The starting design was a nanobody that lay across the β-strands of its target, an SRPBCC family protein from Moraxellaceae, using all three CDR loops and part of its framework.

Target sequence: MATITIQQRFAQSPEQVFAVLGTHAGLGACFAPLQVTRVQDSADTHYPDGVGSVRKMGIGSVTPLYEQVTEYEPNKFIEYVLINNPLIKHHVGRLIFTPAGTGTLLNYTIELEGKVPGSAPIILAGLKVGIVQGLKKLAKTL

Starting nanobody: DVQLQASGGGSVQAGGSLRLSCVASQNIVSKYAMGWYRQVPGSQRERVALILGDITDYAGSVEGRFTISRDNAKNSIYLQMNNLKPEDSAVYYCRADPRRTYWGQGTQVTVSS

Here is the predicted structure of the unmutated complex.
């Protein structure tokens, strides 16, 4: 079991940052070349990307991953889990949006247990690189 | 397996305070995210607060009134609940996710007007 935390400051308000990172499509645009599609809507028609929604994620022809949103508080908090992965025993991802002056501090945390002993830190190191780069780019272009 | 023992619930009048405690059976509080959730009958369990190291997070409905804290030596987390309102009445559960999701048994909080 391993955990990573990524912190990113944004000059924009939590509402502005959440408008991108709070949608499956916006998440995909942030982390190119990752392709992200919502394949199940939330029961809450106001927030189709909210609780219960499922995103399909992949790059090219590589076997896709599926993640389900388990918590969704607009402009404040998102939690999601990985569904039915052959390499992952347990996974929880969280995005925490905190006002910082007129801007935002994002805390992006991932807890992971791999099915192979010792695999979690390696997997998380790879995820961290991609997420840090995507969030830095978003902070510059938002 | 992790066991979570929640306590400190009770009845108070609106405006009052309560402090909840959750003790974990293993040394997890310093390493993993832990949190408080609440549930009223007929509703889904909702997030109240989370703590991971120095990072804290609160649901909008409780921010400014509730404070989550930890004591790593006692392997415990706490929820200080101030200025309680009748809508805070619920069963409160603690949560941890070290290998899978673990829930404590609930502790009832009742706030009367």
């Amino acid at each position: 079991m391993a955990t990573i935390t990524i912190q990113q400051r944004f000059a924009q308000s939590p509402e502005q940052v959440f408008a991108v990172l709070g949608t499956h499509a916006g998440l995909g645009a942030c982390f190119a070349p990752l392709q992200v599609t919502r394949v199940q809507d939330s029961a809450d028609t106001h927030y189709p990307d909210g609780v219960g929604s499922v995103r399909k994620m992949g790059i090219g022809s590589v076997t896709p991953l599926y993640e389900q949103v388990t918590e969704y508080e607009p402009n404040k908090f998102i939690e999601y889990v990985l569904i039915n992965n052959p390499l992952i025993k347990h996974h929880v991802g969280r995005l925490i949006f905190t006002p910082a002056g007129t801007g935002t501090l994002l805390n992006y945390t991932i807890e992971l247990e791999g099915k192979v002993p010792g695999s979690a830190p390696i997997i998380l190191a790879g995820l961290k690189v991609g997420i840090v780069q995507g969030l830095k780019k978003l902070a510059k272009t938002l | 397996d992790v066991q979570l023992q929640a306590s400190g619930g009770g009845s108070v009048q609106a405006g009052g305070s309560l402090r909840l405690s959750c003790v974990a059976s293993q040394n997890i509080v310093s390493k993993y995210a832990m949190g408080w959730y609440r549930q009223v009958p007929g509703s889904q369990r909702e997030r109240v607060a989370l703590i991971l190291g120095d990072i804290t997070d609160y649901a909008g409905s409780v921010e400014g009134r509730f404070t989550i804290s930890r004591d790593n030596a006692k392997n415990s987390i706490y929820l200080q609940m101030n200025n309680l309102k009748p809508e805070d009445s619920a069963v409160y559960y603690c949560r941890a996710d070290p290998r899978r999701t673990y829930w404590g048994q609930g502790t009832q909080v009742t706030v009367s007007s």

With each chain numbered sequentially, Leu50, Leu52, Ile55 and Asp57 of CDR2 covered a target patch that included Phe77, Arg94, Ile96 and Thr109. The binder's Arg47 and Arg95 formed salt bridges with a cluster of target glutamates, Glu71, Glu73 and Glu79, while CDR1 reached target Met1 and Glu111. All structures and changes in binding described here were computed, not measured. Each mutant was built on, and compared with, the best design so far, called the reference.

The first mutant combined tyrosine 32 to asparagine in CDR1 with leucine 50 to phenylalanine in CDR2, and computed binding went down sharply. Phe50 kept the leucine's contact with target Arg94 and added Ile96, but the smaller Asn32 lost the tyrosine's packing against target Met1. The binder's Arg47 also lost its salt bridge to target Glu71.

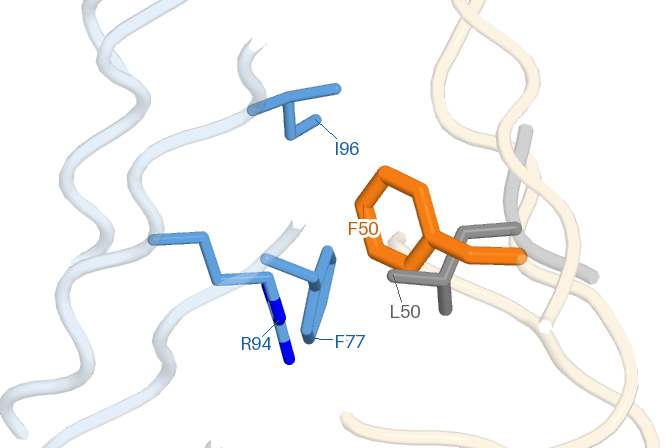
Leucine 50 to phenylalanine near target Phe77, Arg94 and Ile96, with the old side chain gray, the new one orange and target residues blue. Each close-up shows one of several predicted models, with close polar atoms joined by dashes; a bond that most other predictions lack is treated as absent in the text.

Alanine 33 to glycine in CDR1, again with leucine 50 to phenylalanine, was predicted to be advantageous. Gly33 preserved the backbone hydrogen bond to target Glu111, and Phe50 spread over target Phe77, Arg94 and Ile96, a surface plausibly suited to a broad aromatic ring. Phenylalanine could therefore be accommodated, although whether keeping Tyr32 or introducing Gly33 made the difference was unresolved. This mutant became the reference.

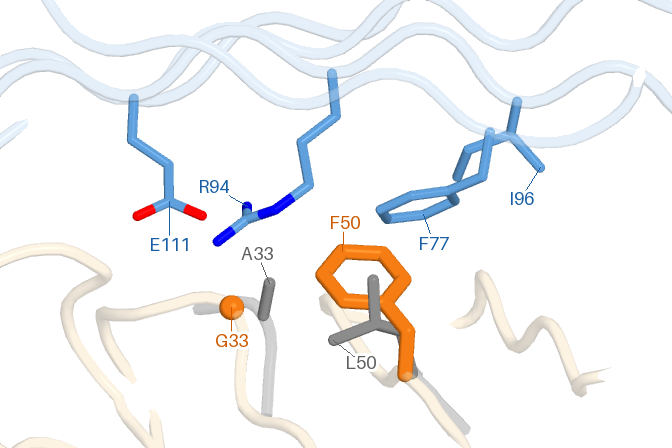
Leucine 50 to phenylalanine and alanine 33 to glycine, with target Phe77, Arg94, Ile96 and Glu111.

With tyrosine 32 to glutamine and, in CDR3, aspartate 97 to glutamate, the nanobody was predicted to bind far more weakly. It shifted on the target: Gln32 only grazed target Gln40, whereas tyrosine had rested on Met1 and His90, and the longer Glu97 met target Gln68 instead of brushing His90.

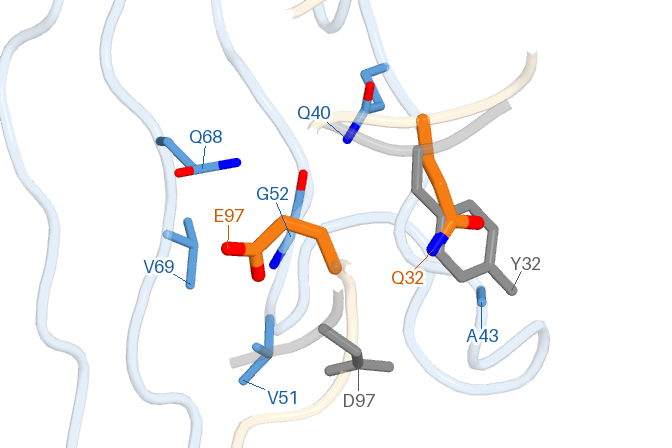
Tyrosine 32 to glutamine and aspartate 97 to glutamate near target Gln40 and Gln68, with the old binder superimposed on the new pose.

Returning phenylalanine 50 to leucine while changing proline 98 to leucine in CDR3 lowered computed binding greatly. In the reference, the compact ring of Pro98 had nestled against target Thr70, Glu79, Val81 and Val92. The mutant could not be placed reliably, perhaps because two packing sites had been disturbed together.

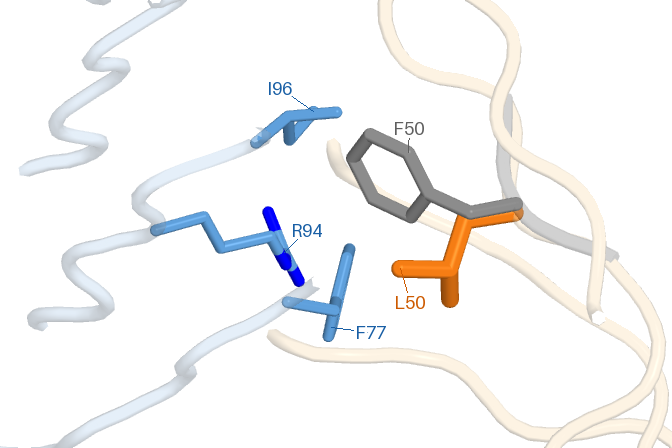
Phenylalanine 50 to leucine, overlaid on the reference pose beside target Phe77, Arg94 and Ile96.

Tyrosine 32 to phenylalanine with phenylalanine 50 to asparagine was predicted to be severely damaging, and no dependable bound arrangement emerged. Position 32 lost only a hydroxyl, whereas position 50 exchanged the ring covering target Phe77 and Ile96 for a small polar amide. The latter seemed the likelier cause, though it was not tested alone.

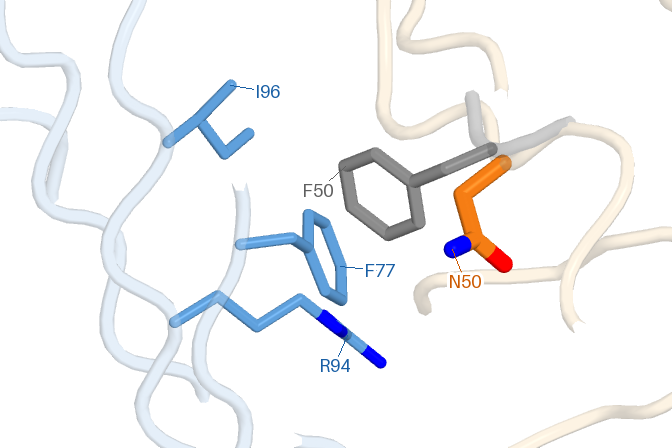
Phenylalanine 50 to asparagine, overlaid on the reference pose beside target Phe77, Arg94 and Ile96.

Within CDR3, proline 98 to alanine and arginine 99 to tyrosine sent computed binding far down. Both original residues had leaned on target Val81. Removing proline may have loosened the loop as well as reduced its packing, but the mutant's position was too uncertain to show this.

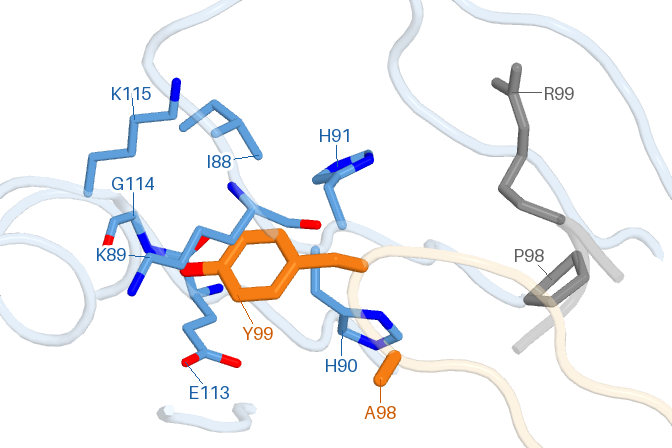
Proline 98 to alanine and arginine 99 to tyrosine, overlaid on the reference pose near target Lys89, His90 and Glu113.

A mutant carrying phenylalanine 50 to tyrosine and proline 98 to asparagine was predicted to bind much more weakly. Both mutations brought polar groups to positions that had touched nonpolar target side chains, Phe77 and Ile96 at one site and Val81 and Val92 at the other. Burying such groups can be costly, although no trustworthy complex was available to confirm this.

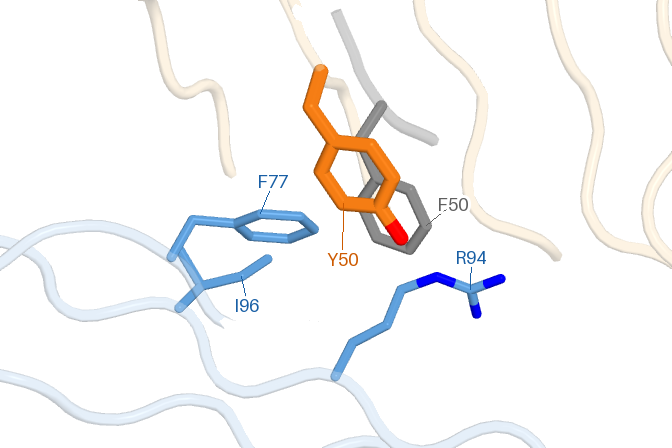
Phenylalanine 50 to tyrosine, with target Phe77, Arg94 and Ile96.

Computed binding went down with tyrosine 32 to glutamate and, in CDR2, aspartate 57 to glutamate. Glu57 retained the salt bridge to target Lys76 and added packing on Phe77, but approached the acidic Glu73. Glu32 still touched target Met1 but lay near Glu111. Repulsion between like charges may have outweighed the added packing.

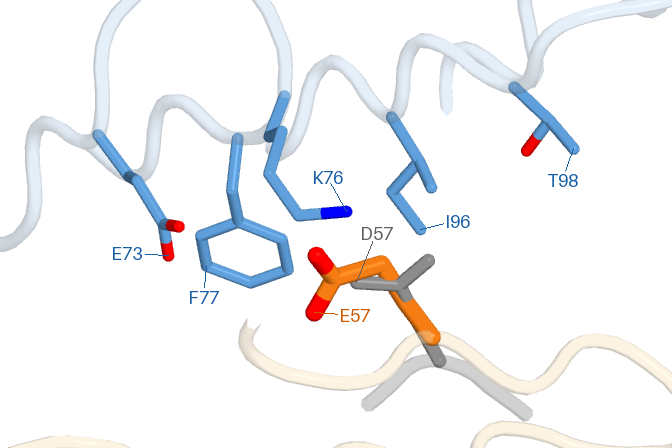
Aspartate 57 to glutamate among target Glu73, Lys76, Phe77 and Ile96.

Aspartate 57 to glutamine with proline 98 to tyrosine was predicted to be strongly damaging. Neutral Gln57 lay against target Phe77 and Ile96 but gave up the salt bridge to Lys76. The bulky Tyr98 left the proline's site altogether and merely skimmed target Met1, suggesting that it did not fit there.

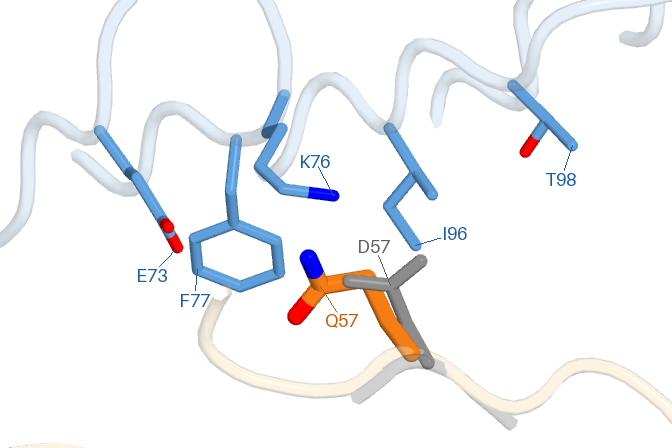
Aspartate 57 to glutamine among target Glu73, Lys76, Phe77 and Ile96.

Lysine 31 to tyrosine in CDR1, paired with proline 98 to histidine, produced a large fall in computed binding and left the binding mode unclear. Lys31 had made only glancing contact with target Met1 and Thr3, so loss of the well-packed proline was the more plausible explanation.

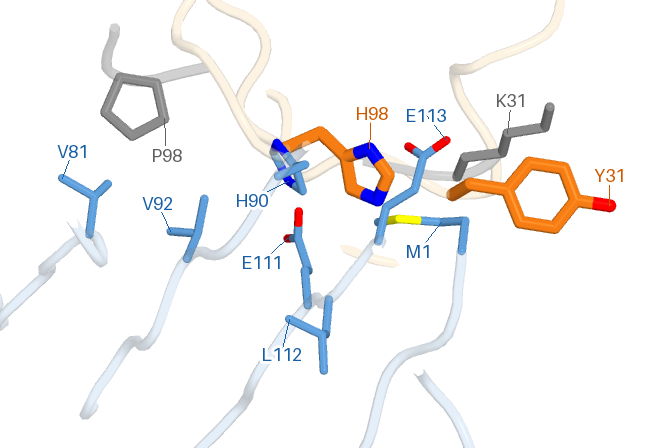
Proline 98 to histidine and lysine 31 to tyrosine, overlaid on the reference pose near target Met1, Val81, His90 and Val92.

Leucine 52 to lysine in CDR2 and alanine 96 to threonine in CDR3 gave a mutant predicted to bind far more weakly. Leu52 had rested on target Thr109, while Ala96 scarcely reached target Arg94. A charge at a packing site or a branched residue at the base of CDR3 could have been responsible; without a credible placement, neither could be singled out.

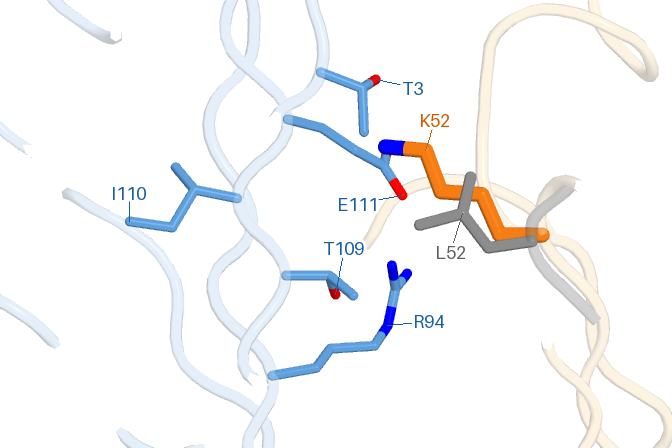
Leucine 52 to lysine, overlaid on the reference pose near target Thr3, Arg94, Thr109 and Glu111.

Tyrosine 58 to aspartate in CDR2 with proline 98 to lysine was predicted to be damaging. Position 58 kept its hydrogen bond to target Lys76, which was made through the binder's backbone. Lys98, however, found no lasting partner to replace the proline's packing, and the binder's Arg95 lost its salt bridge to target Glu71.

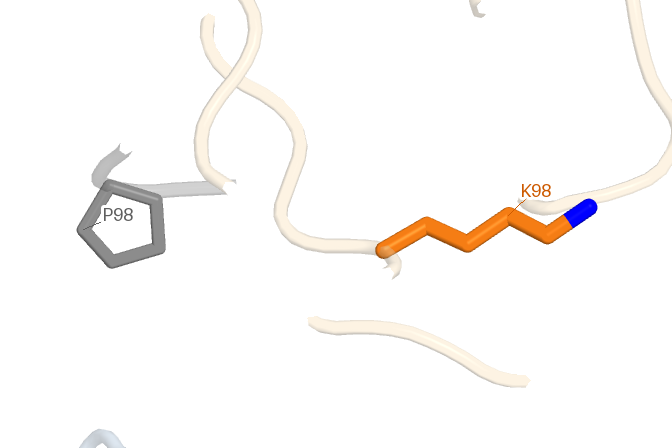
Proline 98 to lysine, with the old binder superimposed on the new pose and no target residue near enough to draw.

With lysine 31 to isoleucine and tyrosine 32 to lysine, computed binding went up. Ile31 packed against target Met1 and made a backbone hydrogen bond to Thr3, both of which the old lysine had hardly touched. Lys32 held on to target Met1 while giving up His90. Its charge may have suited the neighbourhood of target Glu111, although no salt bridge appeared there. Both mutations joined Gly33 and Phe50 in the reference.

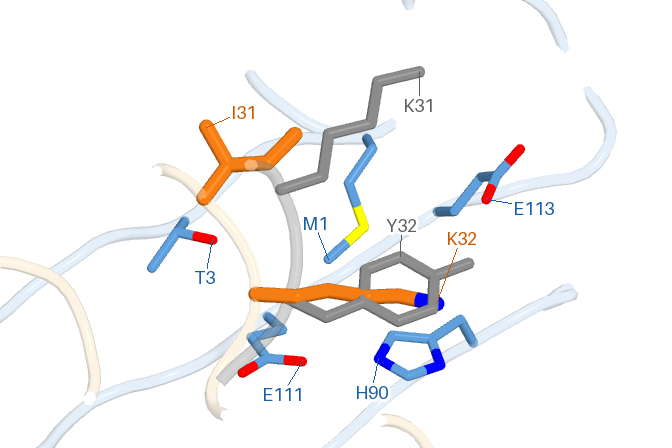
Lysine 31 to isoleucine and tyrosine 32 to lysine, with target Met1, Thr3, His90 and Glu111.

Isoleucine 55 to serine in CDR2 with arginine 95 to glutamine in CDR3 was predicted to be very damaging. Ile55 had packed against target Thr5 and Asn107, and Arg95 had paired with target Glu71 and Glu79. Removing nonpolar bulk and a complementary charge together may explain why no well-defined complex was found.

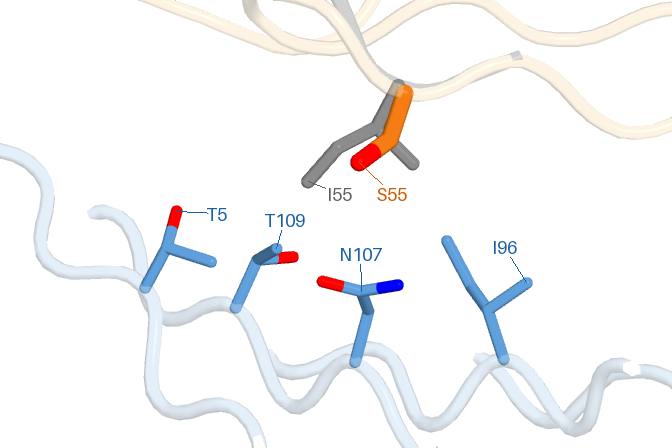
Isoleucine 55 to serine, overlaid on the reference pose near target Thr5, Ile96, Asn107 and Thr109.

After phenylalanine 50 to valine and arginine 99 to isoleucine, computed binding dropped steeply and the nanobody's orientation became uncertain. Valine was probably too short to span target Phe77, Arg94 and Ile96. An isoleucine side chain also offered no hydrogen-bond donor, where Arg99 had bonded to the backbone of target Leu82.

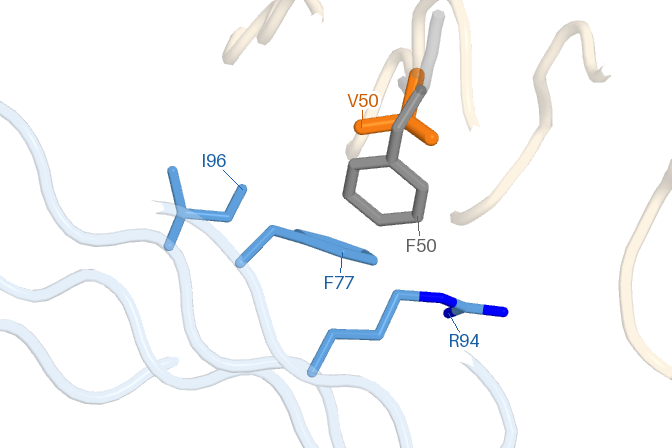
Phenylalanine 50 to valine, with target Phe77, Arg94 and Ile96.

The mutant with aspartate 57 to serine and tyrosine 58 to glutamate was predicted to bind more tightly and became the reference. Ser57 stayed against target Phe77 but lost Ile96 and the salt bridge to Lys76, which the binder's Glu58 now only brushed. Removing the aspartate may have relieved repulsion from target Glu73, which regained a hydrogen bond to the backbone of binder Gly60. Binder Ile55 also reached target Ile96, but Ile31 lost its packing on target Met1, so the contacts explained the gain only partly.

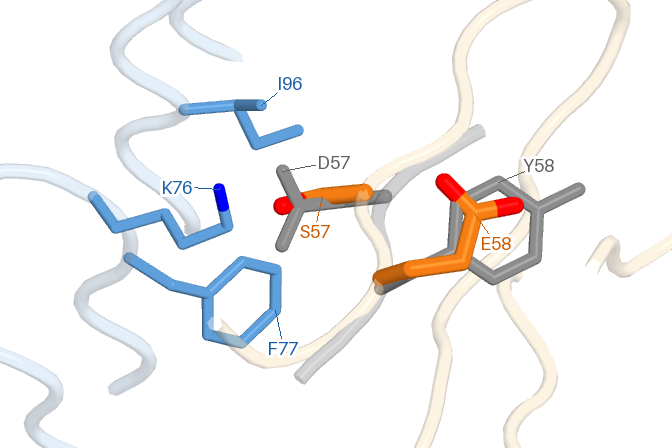
Aspartate 57 to serine and tyrosine 58 to glutamate, with target Lys76, Phe77 and Ile96.

This was the best design overall. It carried Ile31, Lys32, Gly33, Phe50, Ser57 and Glu58, had a confidently modelled interface, and was predicted to bind far more tightly than the starting nanobody.

Final sequence: DVQLQASGGGSVQAGGSLRLSCVASQNIVSIKGMGWYRQVPGSQRERVAFILGDITSEAGSVEGRFTISRDNAKNSIYLQMNNLKPEDSAVYYCRADPRRTYWGQGTQVTVSS

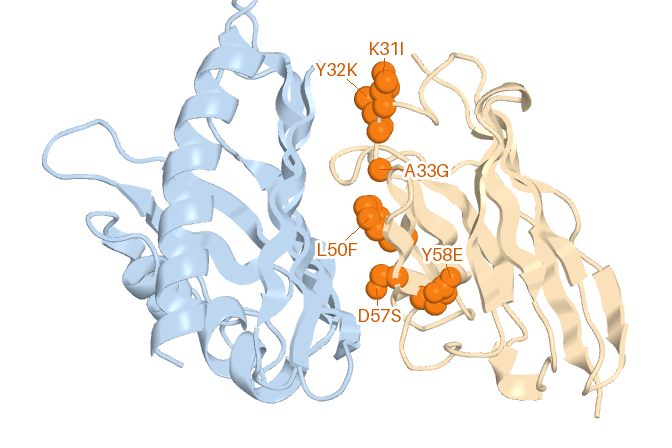
The final complex, with the target pale blue, the binder pale orange and the side chains that differ from the start as orange spheres.

The predictions favored a binder with two main packing sites: phenylalanine at position 50 over target Phe77, Arg94 and Ile96, and proline at 98 against target Glu79, Val81 and Val92. Every mutant that replaced either fared worse, though always with a second mutation present. Nonpolar Leu52 and Ile55 extended the binder's first site, and its Arg99 supported the second by reaching target Val81 and the backbone of Leu82.

Around these sites, the favored design matched charges, pairing framework Arg47 with target Glu73 and framework Glu63 with target Lys76. It also kept backbone hydrogen bonds from positions 33 and 60, a small neutral residue at 57, and lysine at 32, alongside isoleucine at 31, to cover target Met1. With the same caution about paired mutations, the predictions argued against smaller or more polar residues at 50, polar replacements at 52 and 55, loss of Pro98 or of the arginines at 95 and 99, and acidic side chains close to target Glu73 or Glu111.